Q: The target is the molecular chaperone DnaJ from Bacillaceae, possibly just one domain of it: MGICRDCFDGKIYDEHHQQYENLDREIIRLTEVSHFSYEEAFKRAIRLYPAVKNCPECNGTGKIGD

The starting antibody Fv is: VH: QVQLVQSGAEVKKPGESLKISCKGSGYSINDYLIGWVRQKPGKGLEWVGIIYPRVSYKRYSPSFQGLVTFSADKSSSTAYLQWSSLQASDTAIYYCARVDPSGPSTGFDVWGQGTTVTVSS VL: QSVLTQPPSASGTPGQRVTISCSGGSSNFGDSYVNWYQQLPATAPKLLIYNDNNRPSGVSDRFSGSKSGTSASLAISGLQSVDEADYFCAASDYSLSAGLFGGGTKLTVL

Computed backbone of the complex, before any changes:
Amino acid sequence: MGICRDCFDGKIYDEHHQQYENLDREIIRLTEVSHFSYEEAFKRAIRLYPAVKNCPECNGTGKIGD
Amino acid sequence: QVQLVQSGAEVKKPGESLKISCKGSGYSINDYLIGWVRQKPGKGLEWVGIIYPRVSYKRYSPSFQGLVTFSADKSSSTAYLQWSSLQASDTAIYYCARVDPSGPSTGFDVWGQGTTVTVSS
Amino acid sequence: QSVLTQPPSASGTPGQRVTISCSGGSSNFGDSYVNWYQQLPATAPKLLIYNDNNRPSGVSDRFSGSKSGTSASLAISGLQSVDEADYFCAASDYSLSAGLFGGGTKLTVL
């Protein structure tokens, strides 16, 4: 039982999603204008523009069993 | 000791493909953003783009979109920069560098030694 | 695509203070962090200043950064011959969704 290190909470970036560019622009705004870390920016931006898909390594759970 | 170790110099002809590597030593690159920076002979630094292997995030400079591809092999802690068809104008030193996604800086805090790519007939 | 503007060269004598400017034309430059890199001859760049005015561990306090409006500045006090290098500013351009470097400033210690 461990945290999946191949995603954020079971999600990875989906560059084919219709919200893809909005997610990218929000990540840049959060890091460059609001001065969040990349890690925090990804977490926040996904909530606003969920241009994501399930992580194939943990199948969307965010966890890897032990 | 944290390092980025890049593959050796390359001499290629126009139209050939190439894949150069950047290996993290002392840590996993999956936990960092890996940037690529080009420096043509006698010129300044150009931002090529970044990859965040953990979440499959990639961002290319508009100047390089469609010209190069970023990838990573998580198991070997190695990032790659790839061309399908080299041009003479691709002759340059290519650096990889990292950003700590949990830290306060968006700057490149560790740099590889660079890979010299020469493309000539 | 816009390049951050730096003077192509700067010079000073040992012991003096030199400043290197960096300016951007994009609307978000005033809100963006500026980083500075030092590139010694035939070596990879090294992060010198991050987020406008912070020094990484191991960087001498002779180096300082500042930013005001659309202009950023790197200052080097107590100039030494080992400071001869190229200096690059860097920032993001939000409208291009890309990082940018300045054209670089070659510092000569006379």

A: All structures and binding effects here are predictions, since none of these designs has been made or tested.

Q: Numbering each chain sequentially, the first step is heavy R59→G, in CDR-H2. What happens?

A: The design is expected to be a weaker binder. Heavy R59 forms a salt bridge with target D24 and rests against I28, both in a helix. Glycine only grazes D24, so losing the charge and the reach probably explains the result. The starting design remains the template, the best so far and the base for each swap.

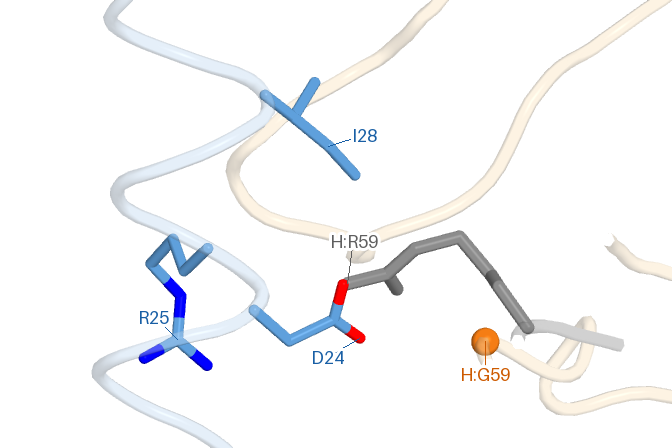
Heavy R59→G near target D24, R25 and I28, with the old side chain in gray, the new in orange and target residues in blue. Each close-up shows one of several predicted models, with close polar atoms joined by dashes; only those that persist from model to model count as bonds in the text.

Q: What about light S92→E, in CDR-L3?

A: The predicted effect is negative. Serine hydrogen-bonds to target E32. Glutamate still touches E32 but loses that bond and brings two negative charges together, which likely outweighs the contacts gained elsewhere. The template keeps serine.

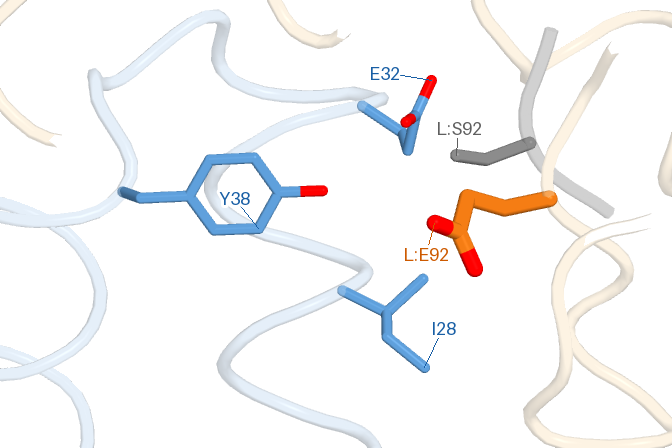
Light S92→E near target I28, E32 and Y38.

Q: And light S95→N, in the same loop?

A: Predicted binding is about the same. Serine only brushes target R25, and asparagine finds no lasting partner, so little seems to depend on this position. The swap is not kept.

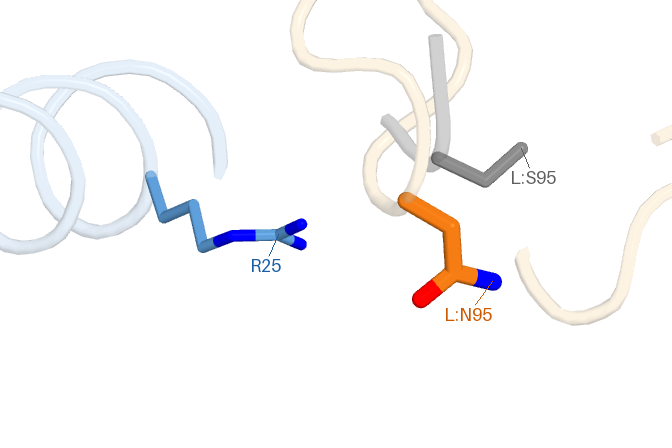
Light S95→N near target R25.

Q: How does heavy K58→I fare in CDR-H2?

A: It is predicted to diminish binding and is dropped. Both residues hardly touch target Y20, so their own contacts don't explain it. The cause may be indirect: heavy Y52 and Y57 lose target F42, and heavy R59 stops nestling against target D24.

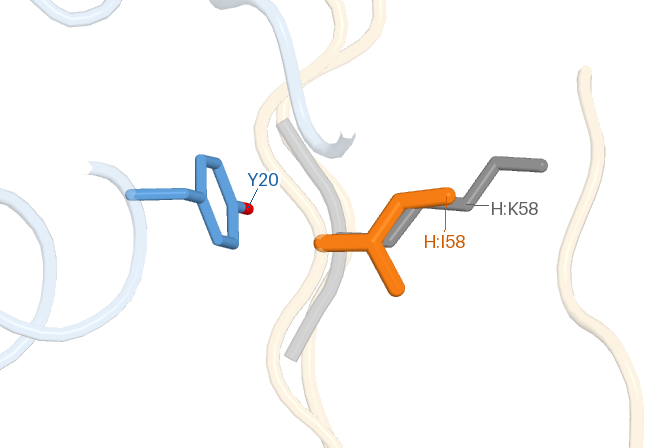
Heavy K58→I near target Y20.

Q: What does light Y94→L do in CDR-L3?

A: The score is essentially level, and the template stays. Tyrosine lies against target R25, I28 and R29, whereas leucine meets V33. One patch of contact appears to substitute for another.

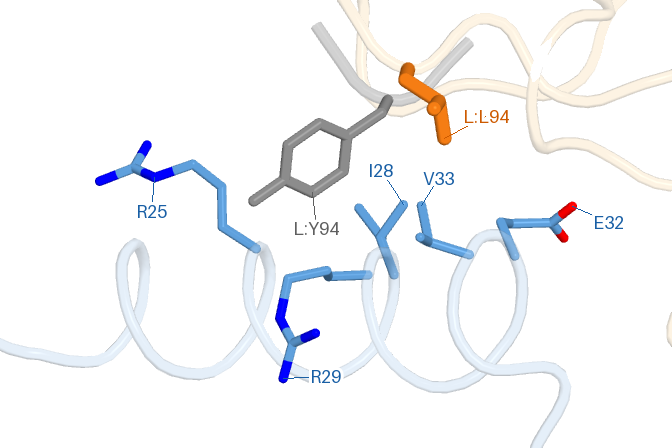
Light Y94→L near target R25, I28, R29, E32 and V33.

Q: Back in CDR-H2, what about heavy Y57→V?

A: That design is expected to be a much weaker binder, so tyrosine stays. Its ring spans target Y13, D24, I27 and F42, a largely hydrophobic patch that valine is probably too short to cover. The variant cannot be placed reliably on the target, so its contacts are unknown.

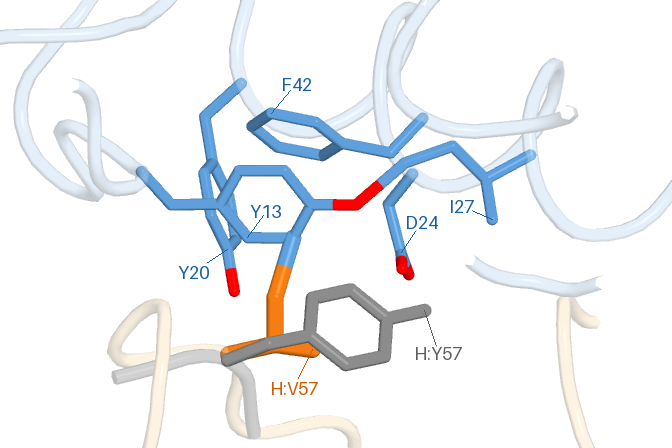
Heavy Y57→V with target Y13, Y20, D24, I27 and F42.

Q: And heavy R54→E, also in CDR-H2?

A: The predicted effect is strongly negative, and the swap is discarded. Arginine hydrogen-bonds to the backbone of target R5 and C7 and lies along R5 and D6. Glutamate cannot donate such bonds and would bring a negative charge near D6. That is a plausible cause, though the variant's binding position is uncertain.

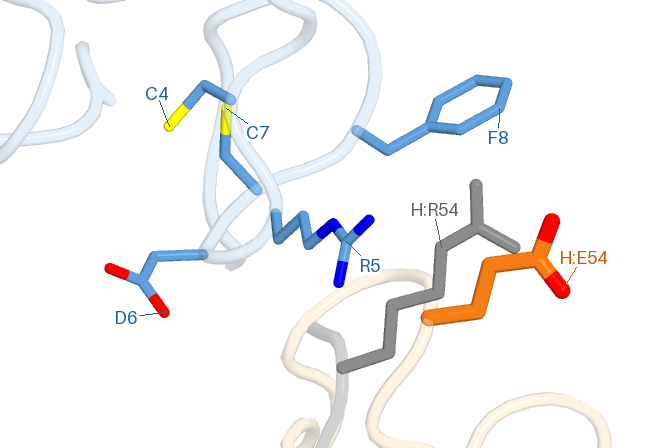
Heavy R54→E with the target loop from C4 to F8.

Q: What comes of the pair heavy L33→V/K58→F, in CDR-H1 and CDR-H2?

A: Predicted binding hardly moves, and neither swap is kept. Valine holds leucine's contact with target Y38, and heavy F58 makes a backbone hydrogen bond to target Y20. Heavy I50 also reaches target Y38, and heavy V55 reaches target F42. Position 58 can apparently do without lysine in this pairing, though the two effects can't be separated.

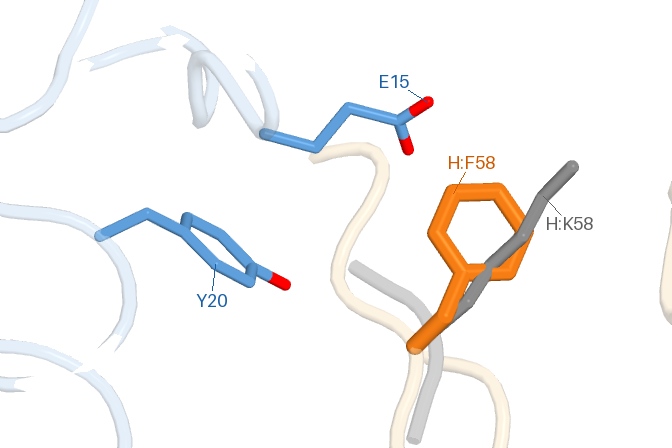
Heavy K58→F near target E15 and Y20.

Q: What about heavy R54→D/R59→K?

A: This pair is far inferior by the score and is dropped. No dependable model of the complex emerges. Aspartate cannot replace heavy R54's hydrogen bonds to the target backbone, echoing the glutamate swap. Lysine keeps the charge that heavy R59 offers target D24, but its own effect is unknown.

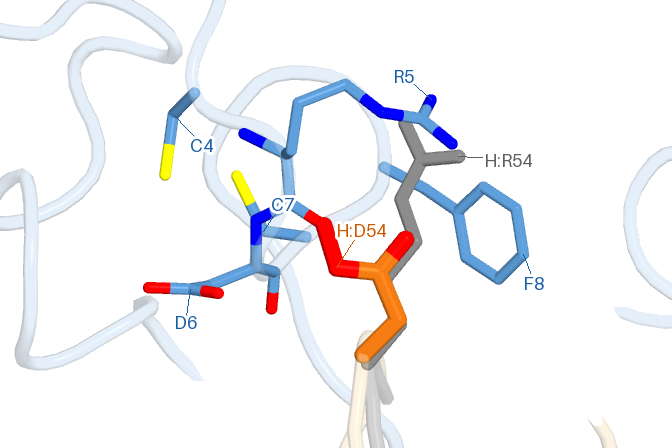
Heavy R54→D with the target loop from C4 to F8.

Q: And heavy V55→I/P101→Y, in CDR-H2 and CDR-H3?

A: The predicted effect is neutral, leaving the template as it is. Isoleucine keeps valine's contacts with target C7 and F8 and its backbone bond to Y13, adding I12 and F42. Tyrosine keeps proline's backbone bonds to target Y38 and E39 and leans on both and on F42, but loses the bond to S37. Heavy R59 also loses its salt bridge to target D24, so gains and losses may cancel.

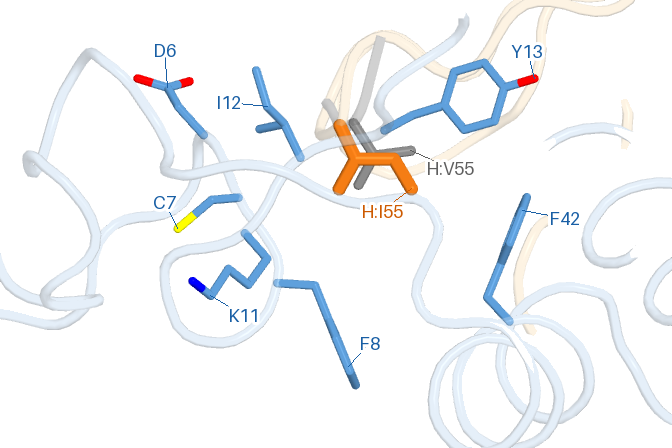
Heavy V55→I near target C7, F8, I12, Y13 and F42.

Q: How does heavy Y57→K turn out?

A: It is predicted to diminish binding, so tyrosine remains. Lysine still touches target Y13, forms a salt bridge with D24 and hydrogen-bonds to Y38, but gives up I27 and F42. Heavy R54 also loses its bond to the backbone of target R5. The new polar contacts seem not to make up for the ring.

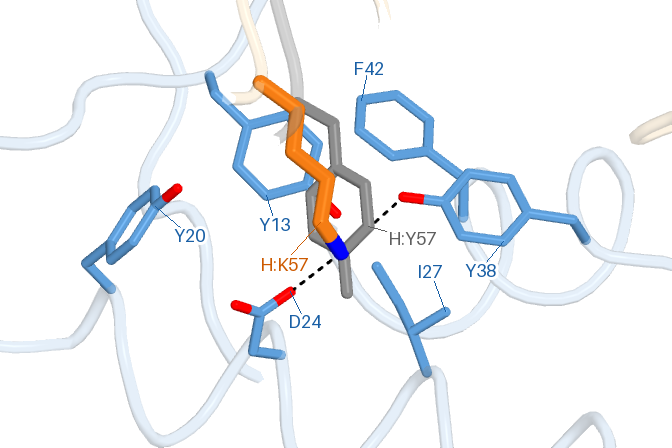
Heavy Y57→K near target Y13, D24, I27, Y38 and F42.

Q: What about heavy S105→G, in CDR-H3?

A: The design is expected to be a stronger binder and becomes the template. Serine has no consistent contact and glycine only skims target Y38, so direct contacts explain little. Glycine's flexibility may let the interface settle differently: heavy N30 gains a hydrogen bond to target D6, heavy I50 meets target Y38, and heavy V55 meets target F42.

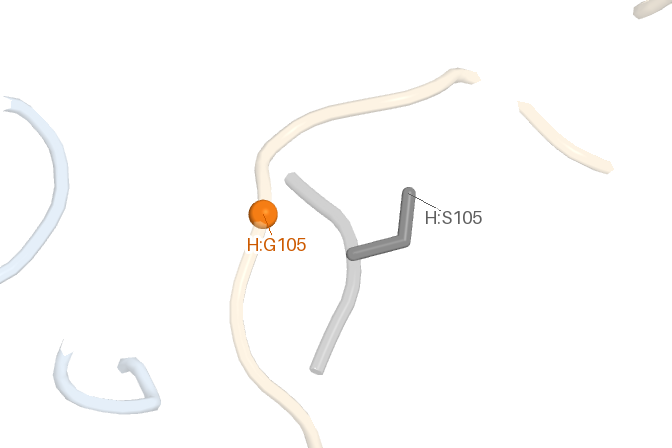
Heavy S105→G, with no target residue close enough to be drawn.

Q: On that template, what does heavy Y52→M do in CDR-H2?

A: It is predicted to boost binding and is carried forward. In this template the tyrosine merely brushes target E39, whereas methionine settles against F8 and Y38. A flexible hydrophobic chain may fit these rings better. Heavy R59 also gains a salt bridge to target E32, although heavy K58 loses a backbone bond to target Y20.

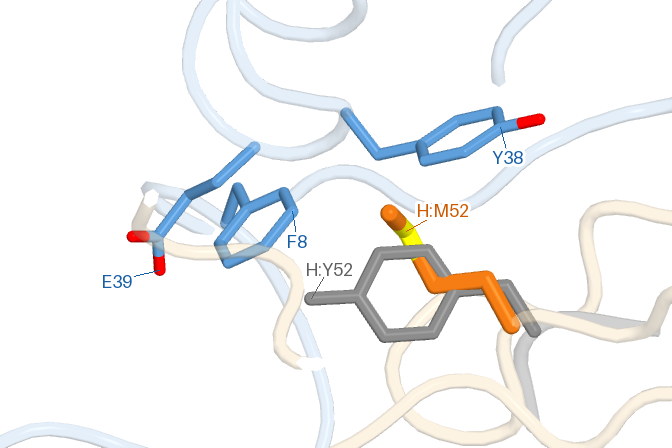
Heavy Y52→M near target F8, Y38 and E39.

Q: And heavy V99→T/G103→Q, both in CDR-H3?

A: The predicted effect is positive, and both join the template. Heavy V99 has no stable contact by now, G103 only grazes target S37, and neither replacement engages the target consistently. Elsewhere, heavy V55 gains target Y13, heavy Y57 gains target Y38 and heavy K58 gains target E15, while heavy N30 loses its hydrogen bonds. The benefit may be indirect, and neither swap can be credited alone.

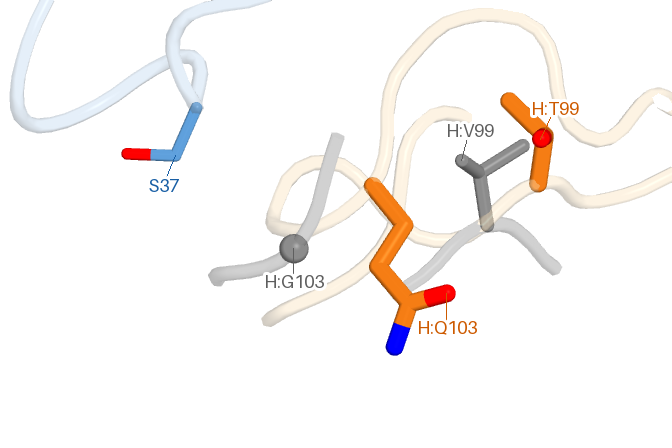
Heavy V99→T/G103→Q with target S37.

Q: What happens with heavy R54→K?

A: It is inferior by the score, and arginine stays. In this template arginine hydrogen-bonds to the backbone of target C4, R5 and C7. Lysine lies along R5, D6 and C7 but makes none of those bonds. Together with the acidic swaps, this suggests that positive charge helps but that the loop prefers arginine's branched array of hydrogen-bond donors.

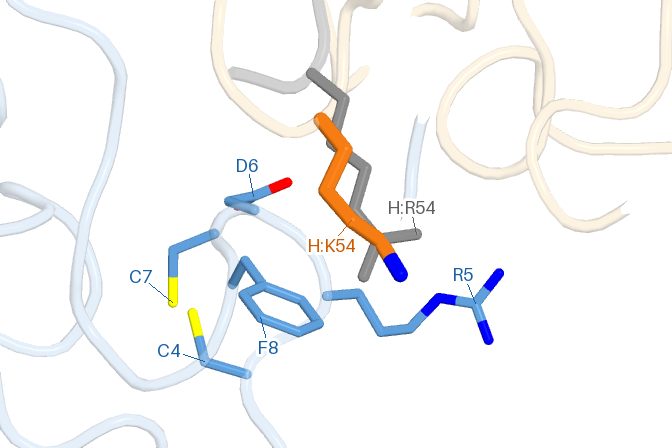
Heavy R54→K with the target loop from C4 to F8.

Q: What about heavy L33→Q/light S92→N?

A: The pair is expected to give a weaker binder and is not kept. Polar glutamine largely loses leucine's contact with target Y38. Asparagine keeps the hydrogen bond to target E32 but fits against it less closely than serine. Heavy K58 also loses its salt bridge to target E15. Either swap could be responsible.

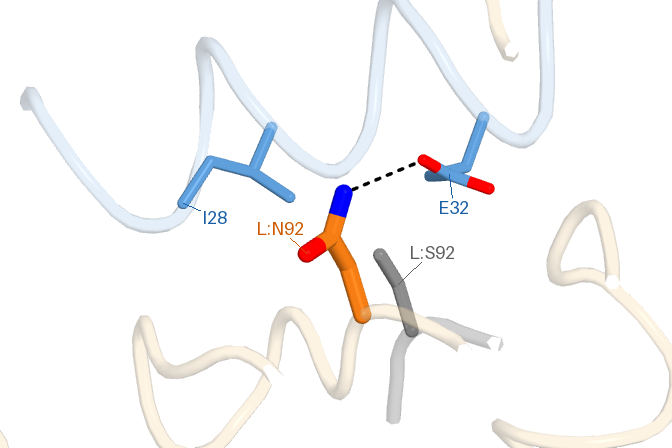
Light S92→N near target I28 and E32.

Q: And heavy Y57→F with light Y33→D, in CDR-L1?

A: Together they are predicted to diminish binding sharply, so the template holds. Phenylalanine keeps target Y13 and Y38 and adds I27, but without a hydroxyl it loses the hydrogen bond to D24. Aspartate scarcely reaches target H35, where the light Y33 ring rested. Both losses could matter, and their shares are unknown.

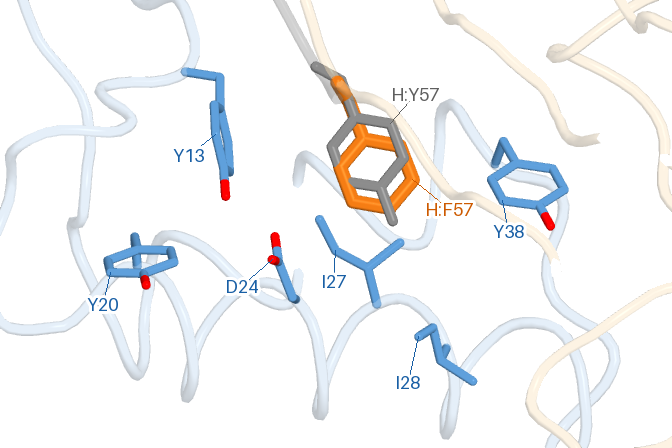
Heavy Y57→F near target Y13, D24, I27 and Y38.

Q: Which design comes out best overall?

A: The one carrying heavy Y52→M/V99→T/G103→Q/S105→G. It is expected to be a much stronger binder than the start, and its interface is modelled with confidence.

Its sequence is: VH: QVQLVQSGAEVKKPGESLKISCKGSGYSINDYLIGWVRQKPGKGLEWVGIIMPRVSYKRYSPSFQGLVTFSADKSSSTAYLQWSSLQASDTAIYYCARTDPSQPGTGFDVWGQGTTVTVSS VL: QSVLTQPPSASGTPGQRVTISCSGGSSNFGDSYVNWYQQLPATAPKLLIYNDNNRPSGVSDRFSGSKSGTSASLAISGLQSVDEADYFCAASDYSLSAGLFGGGTKLTVL

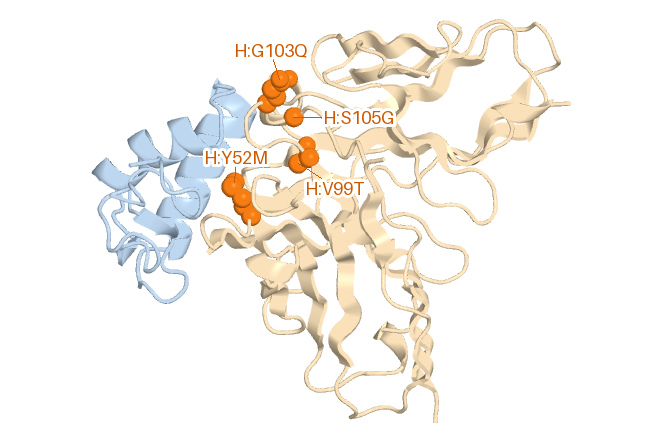
The whole final complex, with the target in pale blue, the binder in pale orange and side chains that differ from the start as orange spheres.

Q: What does this target want from a binder?

A: The predictions favor an interface centered on CDR-H2. Heavy 54 suits arginine, bonding to the backbone of target C4, R5 and C7. Heavy 57 suits tyrosine, with its ring against target Y13 and Y38 and a hydrogen bond to D24. Heavy 59 suits a long, positive side chain facing target D24. Methionine at heavy 52 and valine at heavy 55 cover target F8, and V55 also pairs with the backbone of target Y13.

Around that core, the best model has salt bridges from heavy D31, K58 and K74 to target R5, E15 and D6, respectively. Hydrophobic heavy L33, P101 and P104 gather around target Y38, light S92 offers a small donor to target E32, and light Y33 rests on target H35. In CDR-H3, glycine is favored at heavy 105, as is the T99/Q103 pair, apparently for indirect reasons.

The predictions argue against acids at heavy 54 or light 92, lysine at heavy 54 or 57, isoleucine at heavy 58, and cutting back the side chain at heavy 57 or 59. Light 94 and 95 tolerate the swaps tried, and extra contacts alone do not assure better predicted binding.